# An antibody Fv against the RsbRD N-terminal domain

An arginine on one helix, with glutamates to one side and a leucine and a tyrosine to the other, is the landmark of this highly charged site. The target is an RsbT co-antagonist protein RsbRD N-terminal domain-containing protein from Balneolaceae, and the binder is an antibody Fv. Every structure here, and every verdict on whether a substitution helps, hurts or leaves binding unchanged, comes from computation rather than measurement.

Target sequence: MNLNNLLRSDRQEIIDWASESLARCPLKHYRESDPEENKERLSRLFDLAESCIHTKNLIPMMEYSKKIGEERYRQHFDLEEVHVAFNVLEEAIWTKITEKVEPKYYPQAFGMVSTVLGFGKETLAVTYVSLSSQKGKMKSLNLSGMFQSS

Starting Fv: VH: EVQLVESGAEVKKPGASVKVSCKASGYTFTKEKIHWVRQAPGQRLEWMGWIRPKSGNTKYSQKFQDRVTITRDTSASTAYMELSSLRSEDTAIYYCAREIKIPNSKLKAFFSIVLEYWGQGTLVTVSS VL: QSALTQPASVSGSPGQSITISCTGTSSDVEGISYVSWFQQHPGKAPKLMLYDDSKRPSGVSSRFSGSKSGNTASLTISGLQAEDEADYYCSSYTSTDRWVFGGGTKLTVL

Co-folded model of the target and the binder:
């Protein structure tokens, strides 16, 4: 099974697994939040990540991660709390890759997932640094080379 | 077409309880949270809590958590708010409101949460 | 404590523009995130005028606009009309799934 087919066929299982992992998170905001709202947000992050993988386009992940980073910063989330949502989703996807993707395709499958969700986490970190400093200009990233294509 | 219709005004004595109903129509009742918000005469809007109709899960304002119970009947598409141990300062208009999610037009993974649809309000008067 | 602070009242003449501010005031609770604005006429339920700081629901006049700078959100009403005389509330939805409302601002139209 290839990565794109896996993400389509196992979408709900991946989201349910990630949501259960997030519900066990002891950090303040997740301990006190509505699990169904968190699951809705994980579902939207999953669909965004799948779209970025399919299109090989990171710009929507950058825009989402900046916008959610600004929101969470104002809500006094520590950066590690915001990263947890990305991490539980990535772990759930990796678990399904190990179960259903042939091992010869692991580098491509893991690599693509890590690039997309890792870029999201990087953008969150840049956003937090920019907001906390209120100095200097936000650095533009050239996103056209993030995927290995000409 | 979305409507939230609340029960009629109530007059209660101190120490009693009141139960206000909110009947929803024009949408799938189990899909979104129902919130309760009150407003004493000349006072600010005050959030009391919500219920997720599908699961029955609730969250309450710390101020009201010892006295408020929010429930629903999914077969009747109706939410309820019960406030116990009434005091004169509980005299207020009690609103139900439906939460909706509005996707961002440019970035559909992001959404806003708003209270767009409100009941007409139920006046509860607590007097001895 | 979570608080959104608004001026108690503002006034203006027909045709003028007015601005109502909303500032987060608690240091240990969420500051202003994305803000909604409600209009409330006497005896009526609140009506959503703006969400997401500046977006208008369908049917709300373009005379109503919003902005945010730092920890302060603003509602601006241009071309002030008598029907704009009402109470105005800012609000925010918190990360722990609660609503917080400002104290309200009474707008008087001369």
């Amino acid at each position: 099974m290839n990565l794109n087919n896996l993400l389509r066929s196992d979408r709900q299982e991946i989201i349910d697994w990630a949501s259960e992992s997030l519900a066990r998170c002891p950090l303040k905001h997740y301990r006190e939040s509505d699990p169904e709202e968190n699951k809705e947000r994980l579902s939207r992050l999953f669909d965004l990540a799948e779209s970025c993988i399919h299109t090989k386009n990171l710009i929507p992940m950058m825009e989402y991660s900046k916008k959610i980073g600004e929101e969470r910063y104002r809500q006094h989330f520590d950066l590690e709390e915001v990263h947890v949502a990305f991490n539980v989703l990535e772990e759930a996807i990796w678990t399904k890759i190990t179960e259903k993707v042939e091992p010869k395709y692991y580098p491509q499958a893991f690599g693509m997932v890590s690039t997309v969700l890792g870029f999201g986490k990087e953008t969150l970190a840049v956003t937090y640094v920019s907001l906390s400093s209120q100095k200097g200009k936000m650095k533009s990233l050239n996103l056209s080379g993030m995927f290995q294509s000409s | 077409e979305v409507q939230l219709v609340e029960s009629g005004a109530e007059v209660k004595k101190p120490g009693a309880s009141v139960k206000v109903s909110c009947k929803a129509s024009g949408y799938t009742f189990t899909k979104e949270k129902i919130h309760w918000v009150r407003q004493a005469p000349g006072q600010r809007l005050e959030w009391m809590g919500w219920i997720r109709p599908k699961s029955g899960n609730t969250k309450y304002s710390q101020k009201f958590q010892d006295r408020v119970t929010i429930t629903r009947d999914t077969s009747a598409s109706t939410a309820y708010m019960e406030l116990s141990s009434l005091r004169s300062e509980d005299t207020a208009i009690y609103y139900c409101a439906r939460e909706i999610k509005i996707p961002n037009s440019k970035l559909k993974a992001f959404f806003s949460i708003v209270l767009e649809y409100w009941g007409q309000g139920t006046l509860v008067t607590v007097s001895s | 404590q979570s608080a959104l602070t608004q001026p108690a009242s503002v006034s203006g003449s027909p045709g003028q523009s007015i601005t109502i501010s909303c500032t987060g005031t608690s240091s240990d609770v969420e500051g202003i995130s994305y803000v909604s604005w409600f209009q409330q006429h006497p005896g009526k339920a609140p009506k959503l005028m703006l969400y997401d700081d500046s977006k208008r629901p369908s049917g709300v006049s373009s005379r109503f606009s919003g902005s945010k700078s730092g920890n302060t959100a603003s509602l601006t009403i241009s071309g002030l009309q008598a029907e704009d005389e009402a109470d105005y509330y800012c609000s925010s939805y918190t990360s722990t799934d609660r609503w917080v409302f400002g104290g309200g601002t009474k707008l008087t139209v001369l």

Numbering runs sequentially along each chain. Antibody residues are labelled heavy or light, and unlabelled residues belong to the target. At the start, heavy CDR-H3 lies against the landmark R44 and nearby Y64, heavy K33 and heavy R52 pair with D34 and E37, and the light chain covers R74 to F77. Each candidate is built on the current lead and compared with it.

## Heavy A109G, light S33Q and light Y93F

Heavy A109 in CDR-H3 rests against R44, L48 and Y64. Light S33 in CDR-L1 grazes E71, R74 and Q75, and light Y93 in CDR-L3 grazes Q75.

The candidate is predicted to bind far worse, with no reliable pose. Glycine removes a packed methyl group and may loosen the loop, but any of the three substitutions could be responsible.

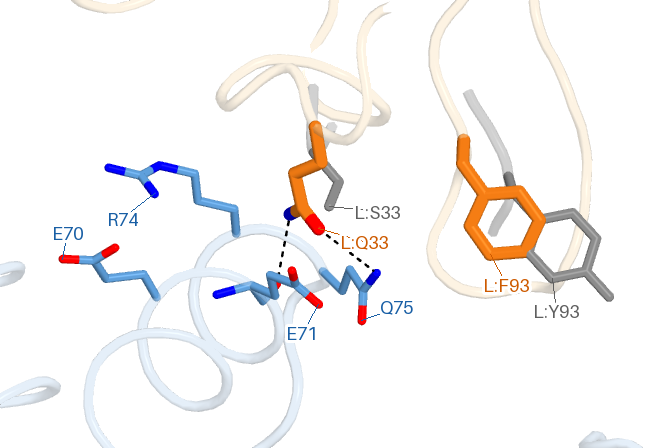
Light S33Q and Y93F near target E71, R74 and Q75, with old side chains gray, new ones orange and target residues blue. These views use one predicted model apiece and draw its polar contacts as dashes; the text goes by what most predictions agree on, which may be fewer bonds.

## Heavy F111E and light E30T

Heavy F111 in CDR-H3 lies across E40, R41 and R44, while light E30 in CDR-L1 touches Q75.

The calculation strongly disfavors the pair and settles on no dependable pose. A glutamate might seem suited to two arginines, but it also brings negative charge near E37 and E40 and gives up the ring's flat surface.

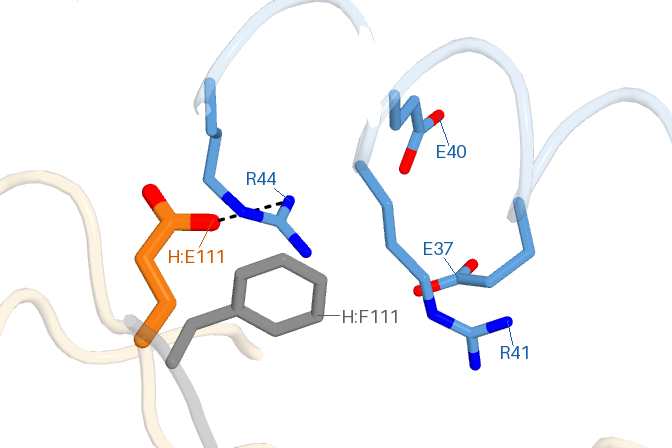
Heavy F111E with target E37, E40, R41 and R44.

## Heavy F111H and light D97S

Heavy F111 again starts against E40, R41 and R44. Light D97 in CDR-L3 touches D34 and hydrogen-bonds to its backbone.

Predicted affinity is higher, and this candidate becomes the current lead. Heavy H111 contacts only R44. Light S97 keeps the backbone bond and adds a hydrogen bond to E37, while heavy R52 and heavy K101 switch their salt bridges from E37 to E40. Removing a carboxylate beside D34 and E37 plausibly eases repulsion, though neither substitution is tested alone.

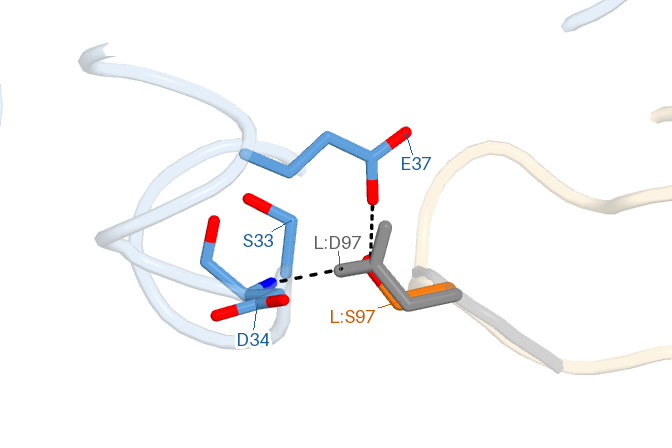
Light D97S with target S33, D34 and E37.

## Heavy K33R, heavy L107P and light Y34N

Heavy K33 in CDR-H1 forms salt bridges with D34 and E37, and heavy L107 in CDR-H3 covers E63, Y64 and K67. Light Y34 in CDR-L1 leans on K67 and E71 and hydrogen-bonds to the K67 backbone.

This candidate underperforms in silico. Heavy R33 keeps both salt bridges, but heavy P107 only brushes Y64 and K67, and light N34 makes no lasting contact. The two shorter side chains probably leave this helix poorly covered.

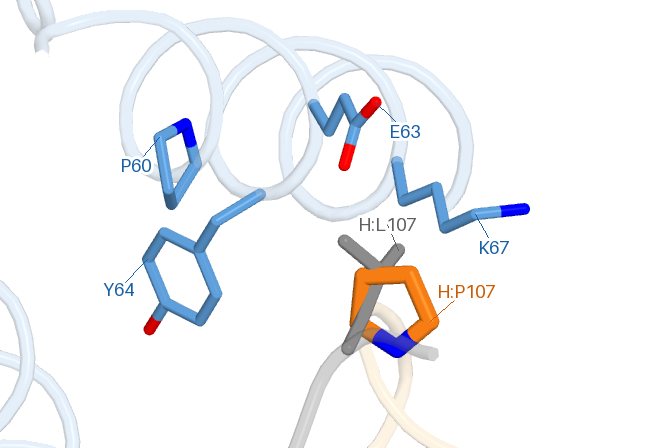
Heavy L107P with target P60, E63, Y64 and K67.

## Heavy H111F and light I32Y

Heavy H111 sits against R44, and light I32 in CDR-L1 makes only glancing contact with R74 and Q75.

The result is a large predicted loss, without a trustworthy pose. Since the starting design docks with heavy F111, suspicion falls more on light Y32, whose ring may be too bulky here.

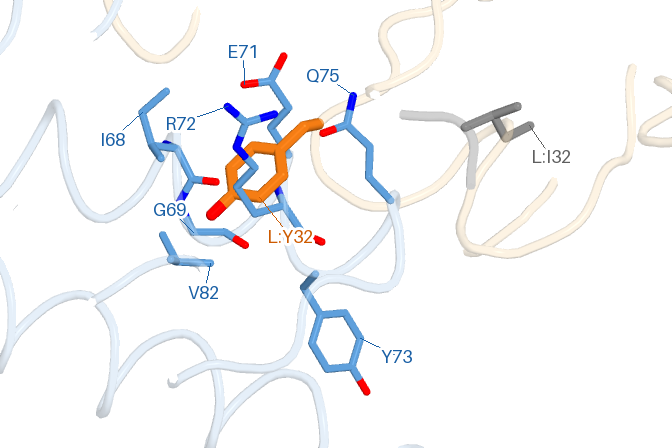
Light I32Y, overlaid on the earlier design's pose, with target I68, E71, R72, Y73 and Q75.

## Light G31Y and light S33P

Both positions are in CDR-L1, where light G31 skims R74, Q75 and H76 and light S33 touches Q75.

The pair is predicted to bind worse. Light Y31 reaches R74 and light P33 meets E71, while heavy L107 loses Y64. Replacing glycine and introducing proline both restrict the backbone, which may cost more than the new contacts return.

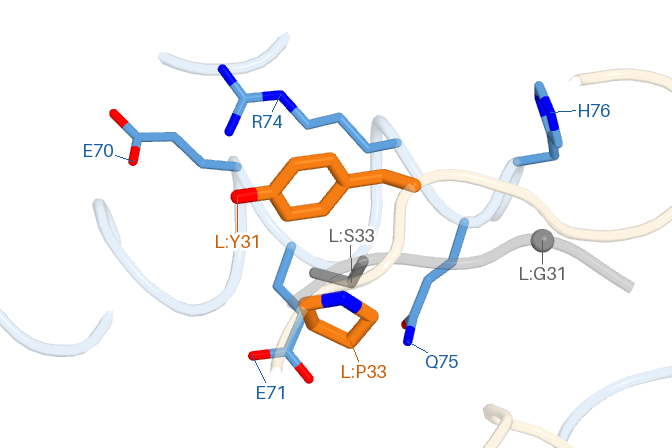
Light S33P and G31Y with target E71, R74, Q75 and H76.

## Heavy N57F, light G31Y and light S95D

Heavy N57 in CDR-H2 has no stable contact, and light G31 skims R74 to H76. Light S95 in CDR-L3 nestles against Q75 and F77.

Predicted affinity is far lower, and the pose is unresolved. Light Y31 still allows docking in the previous candidate, which points toward the other substitutions. An aspartate against F77 could be costly to strip of water.

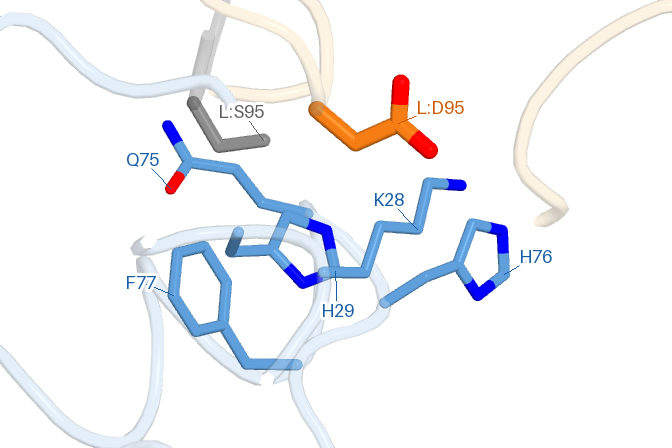
Light S95D with target K28, H29, Q75, H76 and F77.

## Heavy R52I, heavy F110N and light Y93F

Heavy R52 in CDR-H2 pairs with D34 and E40 and touches E36. Heavy F110 in CDR-H3 rests on Y64, K67 and I68, and light Y93 contacts E37 and hydrogen-bonds to it.

This candidate underperforms badly in silico and yields no credible pose. It removes a positive charge, a hydrophobic ring and a hydroxyl at once, and each loss could matter.

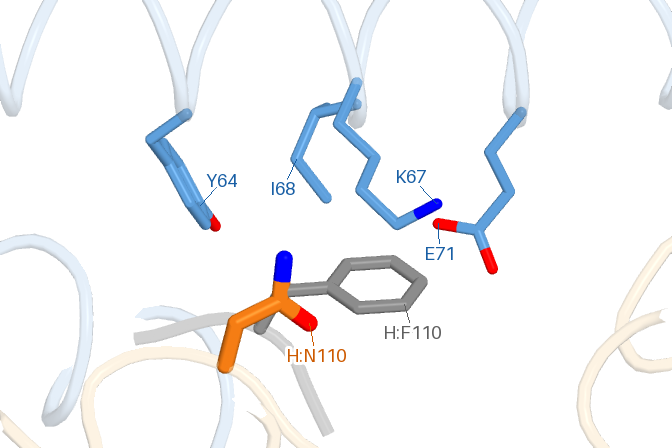
Heavy F110N, overlaid on the earlier design's pose, with target Y64, K67, I68 and E71.

## Heavy A109D, light I32P and light T94L

Heavy A109 fits against R44, L48 and Y64, with its backbone hydrogen-bonded to R44. Light I32 grazes R74 and Q75, and light T94 in CDR-L3 grazes Q75.

The calculation disfavors the set. Heavy D109 keeps its R44 contacts but forms no salt bridge and leaves L48 and Y64. Both new light residues lose touch with the target, and heavy H111 loses R44. A carboxylate seems a poor match for the partly hydrophobic spot under heavy position 109.

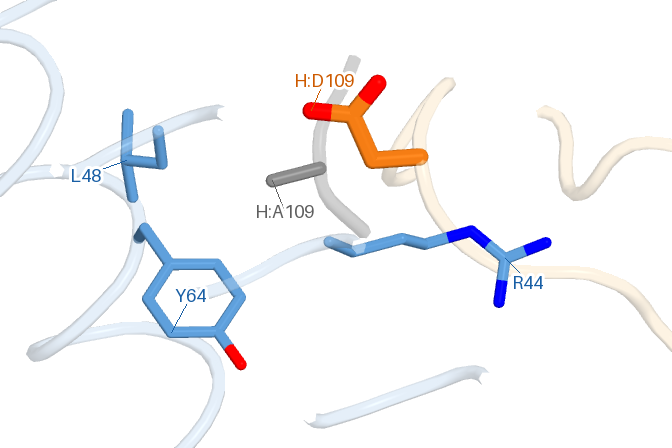
Heavy A109D with target R44, L48 and Y64.

## Heavy I113K, light V29T and light S33G

Heavy I113 in CDR-H3 just reaches E37 and R41. In CDR-L1, light V29 touches K28 and bonds to it through its own backbone, while light S33 touches Q75.

The predicted gain is large, and all three substitutions enter the current lead. Heavy K113 forms a salt bridge with E37, though close to the like charge of R41. Light T29 keeps the bond to K28, and light G33 makes little contact. Nearby, light I32 gains a backbone-to-backbone bond with R74, light Y34 reaches E70, and light Y93 moves from E37 to E71. Glycine may let CDR-L1 settle closer, but the credit cannot be divided.

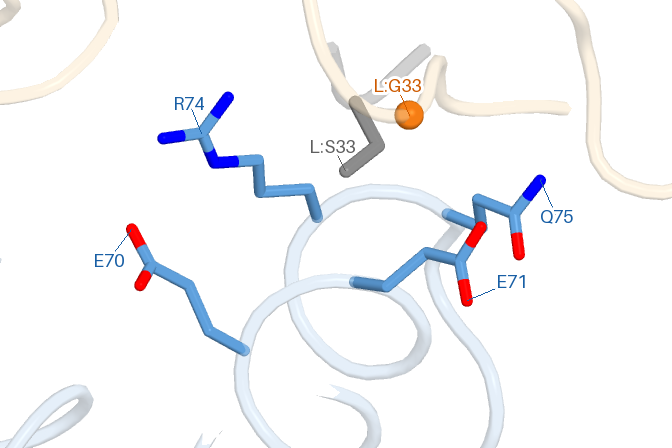
Light S33G with target E70, E71, R74 and Q75.

## Heavy P103L, heavy A109N and heavy H111F

Within CDR-H3, heavy P103 has no lasting contact, heavy A109 touches L48 and Y64 and bonds to R44, and heavy H111 lies on R44.

The candidate is predicted to bind worse. Heavy L103 grazes R44, heavy N109 keeps L48 and Y64 and bonds to the R44 backbone, and heavy F111 spreads over E40, R41 and R44. However, the salt bridges from heavy R52 to E40 and heavy K113 to E37 disappear. Losing the proline may also unsettle the loop.

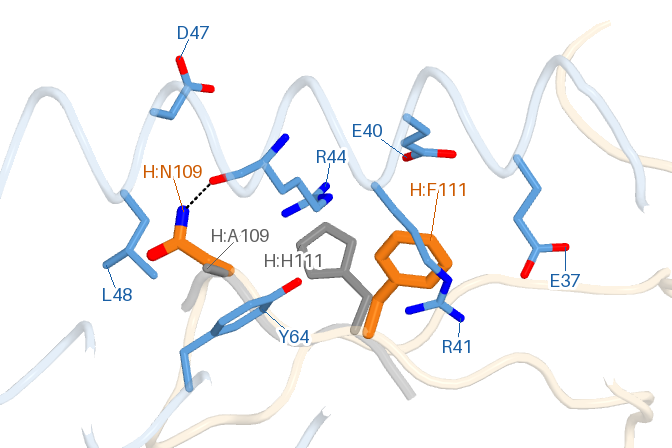
Heavy A109N and H111F with target E40, R41, R44, L48 and Y64.

## Heavy N104D, heavy A109N and light Y93K

Heavy N104 in CDR-H3 makes no steady contact, and heavy A109 again meets R44, L48 and Y64. Light Y93 lies against E71 and Q75, hydrogen-bonding to E71.

Predicted affinity is lower. Heavy D104 stays clear of the target, and heavy N109 adds a bond to the R44 backbone. Light K93 pairs with E37 but approaches R41. That repulsion and the lost aromatic packing may offset the new salt bridge.

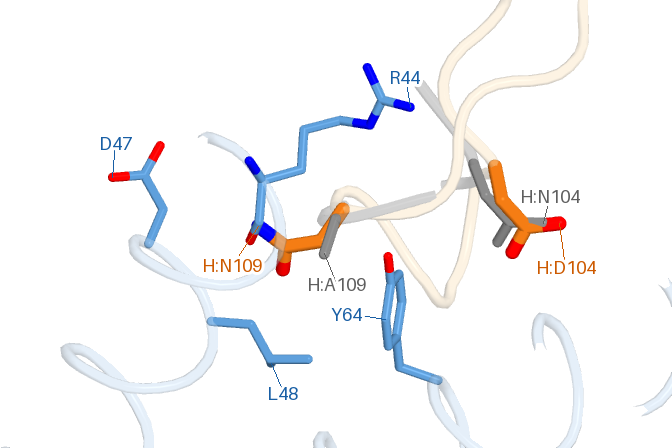
Heavy A109N and N104D with target R44, D47, L48 and Y64.

## Heavy L107I, heavy K113I and light W99F

Heavy L107 touches E63 and K67, and heavy K113 pairs with E37 while sitting near R41. Light W99 in CDR-L3 has no stable target contact.

This candidate outperforms the current lead in silico and replaces it. Heavy I107 adds Y64, heavy K106 gains a salt bridge with E63, and light Y93 returns to E37. Heavy I113 still touches E37, without the charge conflict, and light F99 stays off the target. Better seating along the E63 helix may explain the gain. The reversal at heavy 113 suggests that the lysine is not essential to the earlier improvement.

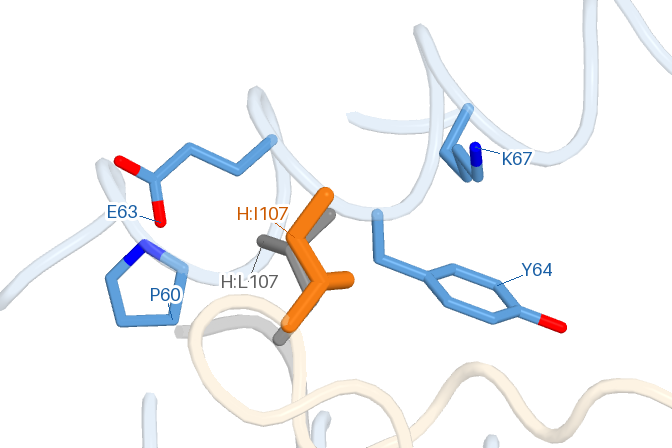
Heavy L107I with target P60, E63, Y64 and K67.

## Light I32Y and light Y34F

Light I32 forms backbone-to-backbone bonds with R74 and Q75. Light Y34 lies across K67, E70, E71 and R74 and hydrogen-bonds to the K67 backbone.

The pair is strongly disfavored by the calculation. Light Y32 bonds only to Q75, light F34 retains only E71, and light framework K68 loses its salt bridge with E70. The missing hydroxyl and the added bulk probably disturb the fit of CDR-L1. Both candidates carrying light Y32 show large predicted losses.

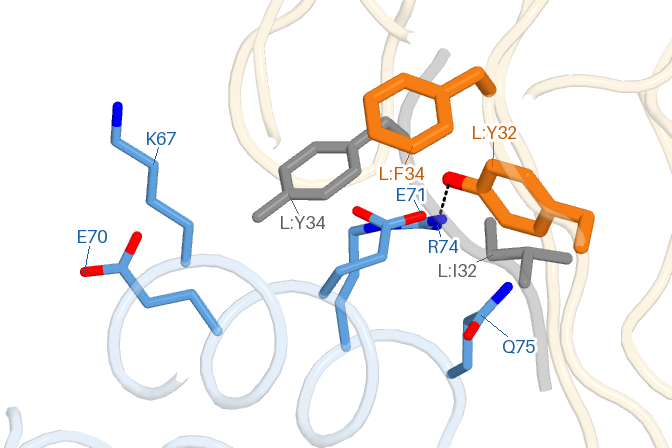
Light Y34F and I32Y with target K67, E70, E71, R74 and Q75.

## Heavy K33N and light S27V

Heavy K33 bridges D34 and E37, while light S27 in CDR-L1 only brushes H76.

The candidate is predicted to bind much worse. Heavy N33 scarcely reaches D34, light V27 makes no steady contact, and the pose shifts, breaking the salt bridges from heavy R52 to E40 and heavy K106 to E63. The lost positive charge is the likelier cause, since arginine at heavy 33 keeps both of the lysine's pairings.

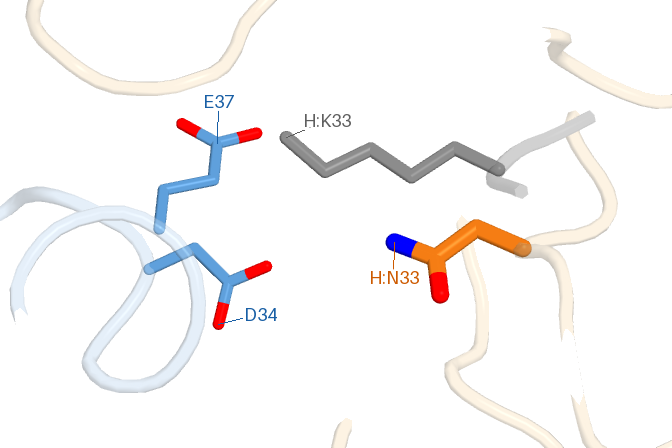
Heavy K33N with target D34 and E37.

## Heavy A109N and heavy H111F

Heavy A109 touches L48 and Y64 and bonds to R44 through its backbone, and heavy H111 rests on R44.

Predicted affinity is essentially unchanged, so the current lead stays. Heavy N109 bonds to the R44 backbone and keeps L48 but loses Y64, while heavy F111 covers E40, R41 and R44. The extra packing seems to be cancelled by lost salt bridges to E37, E40 and E63. This pair can evidently be tolerated, which casts suspicion on heavy P103L in the earlier combination, although the lead has since changed.

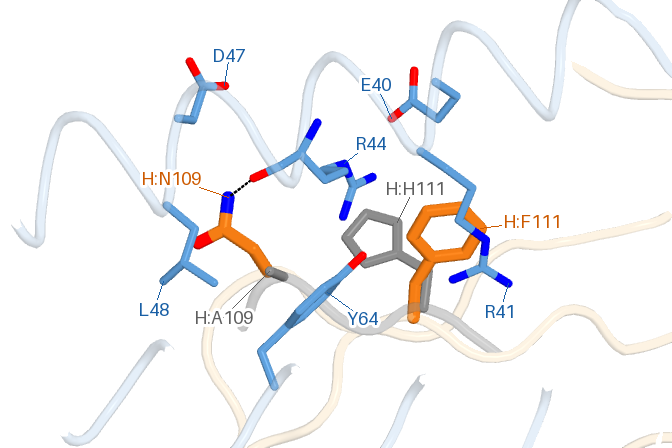
Heavy A109N and H111F with target E40, R41, R44, L48 and Y64.

## The final design and what the target wants

The best design carries heavy L107I and F111H with light V29T, S33G, D97S and W99F. It is predicted to bind far better than the start, and its modelled interface is confident.

Final Fv: VH: EVQLVESGAEVKKPGASVKVSCKASGYTFTKEKIHWVRQAPGQRLEWMGWIRPKSGNTKYSQKFQDRVTITRDTSASTAYMELSSLRSEDTAIYYCAREIKIPNSKIKAFHSIVLEYWGQGTLVTVSS VL: QSALTQPASVSGSPGQSITISCTGTSSDTEGIGYVSWFQQHPGKAPKLMLYDDSKRPSGVSSRFSGSKSGNTASLTISGLQAEDEADYYCSSYTSTSRFVFGGGTKLTVL

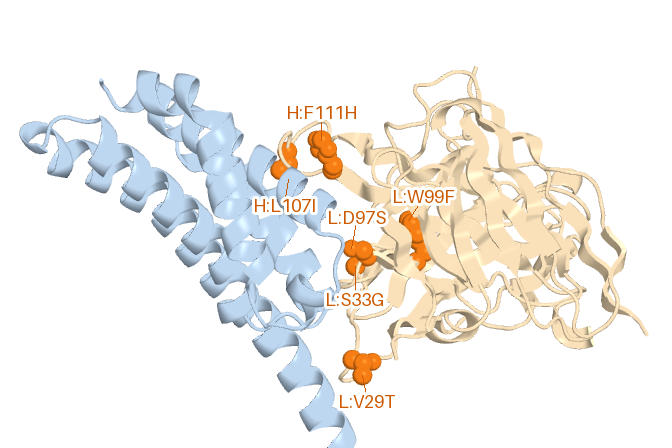
The whole final complex, with the target pale blue, the binder pale orange and side chains that differ from the start as orange spheres.

Because every candidate combines substitutions, these preferences are inferences. At the acidic patch of D34, E37 and E40, the predictions favor long, positive side chains at heavy 33 and 52 and a neutral hydrogen-bond donor at light 97. Lysine close to R41 shows no clear advantage.

Across R44, L48 and the helix from E63 to E71, they favor alanine at heavy 109, isoleucine at heavy 107 and phenylalanine at heavy 110, with heavy K106 pairing with E63. A ring suits heavy 111, where histidine is retained and phenylalanine can be tolerated.

On the light chain, they favor glycine at 31 and 33 and isoleucine at 32, letting the backbone bond to R74 and Q75. They also favor tyrosines at 34 and 93, whose hydroxyls can reach the K67 backbone and E37, and a small serine at 95 against F77.

The changes to avoid are those that accompany predicted losses: acids at heavy 109, heavy 111 or light 95, tyrosine or proline within light 31 to 33, and removal of the positive charges facing D34.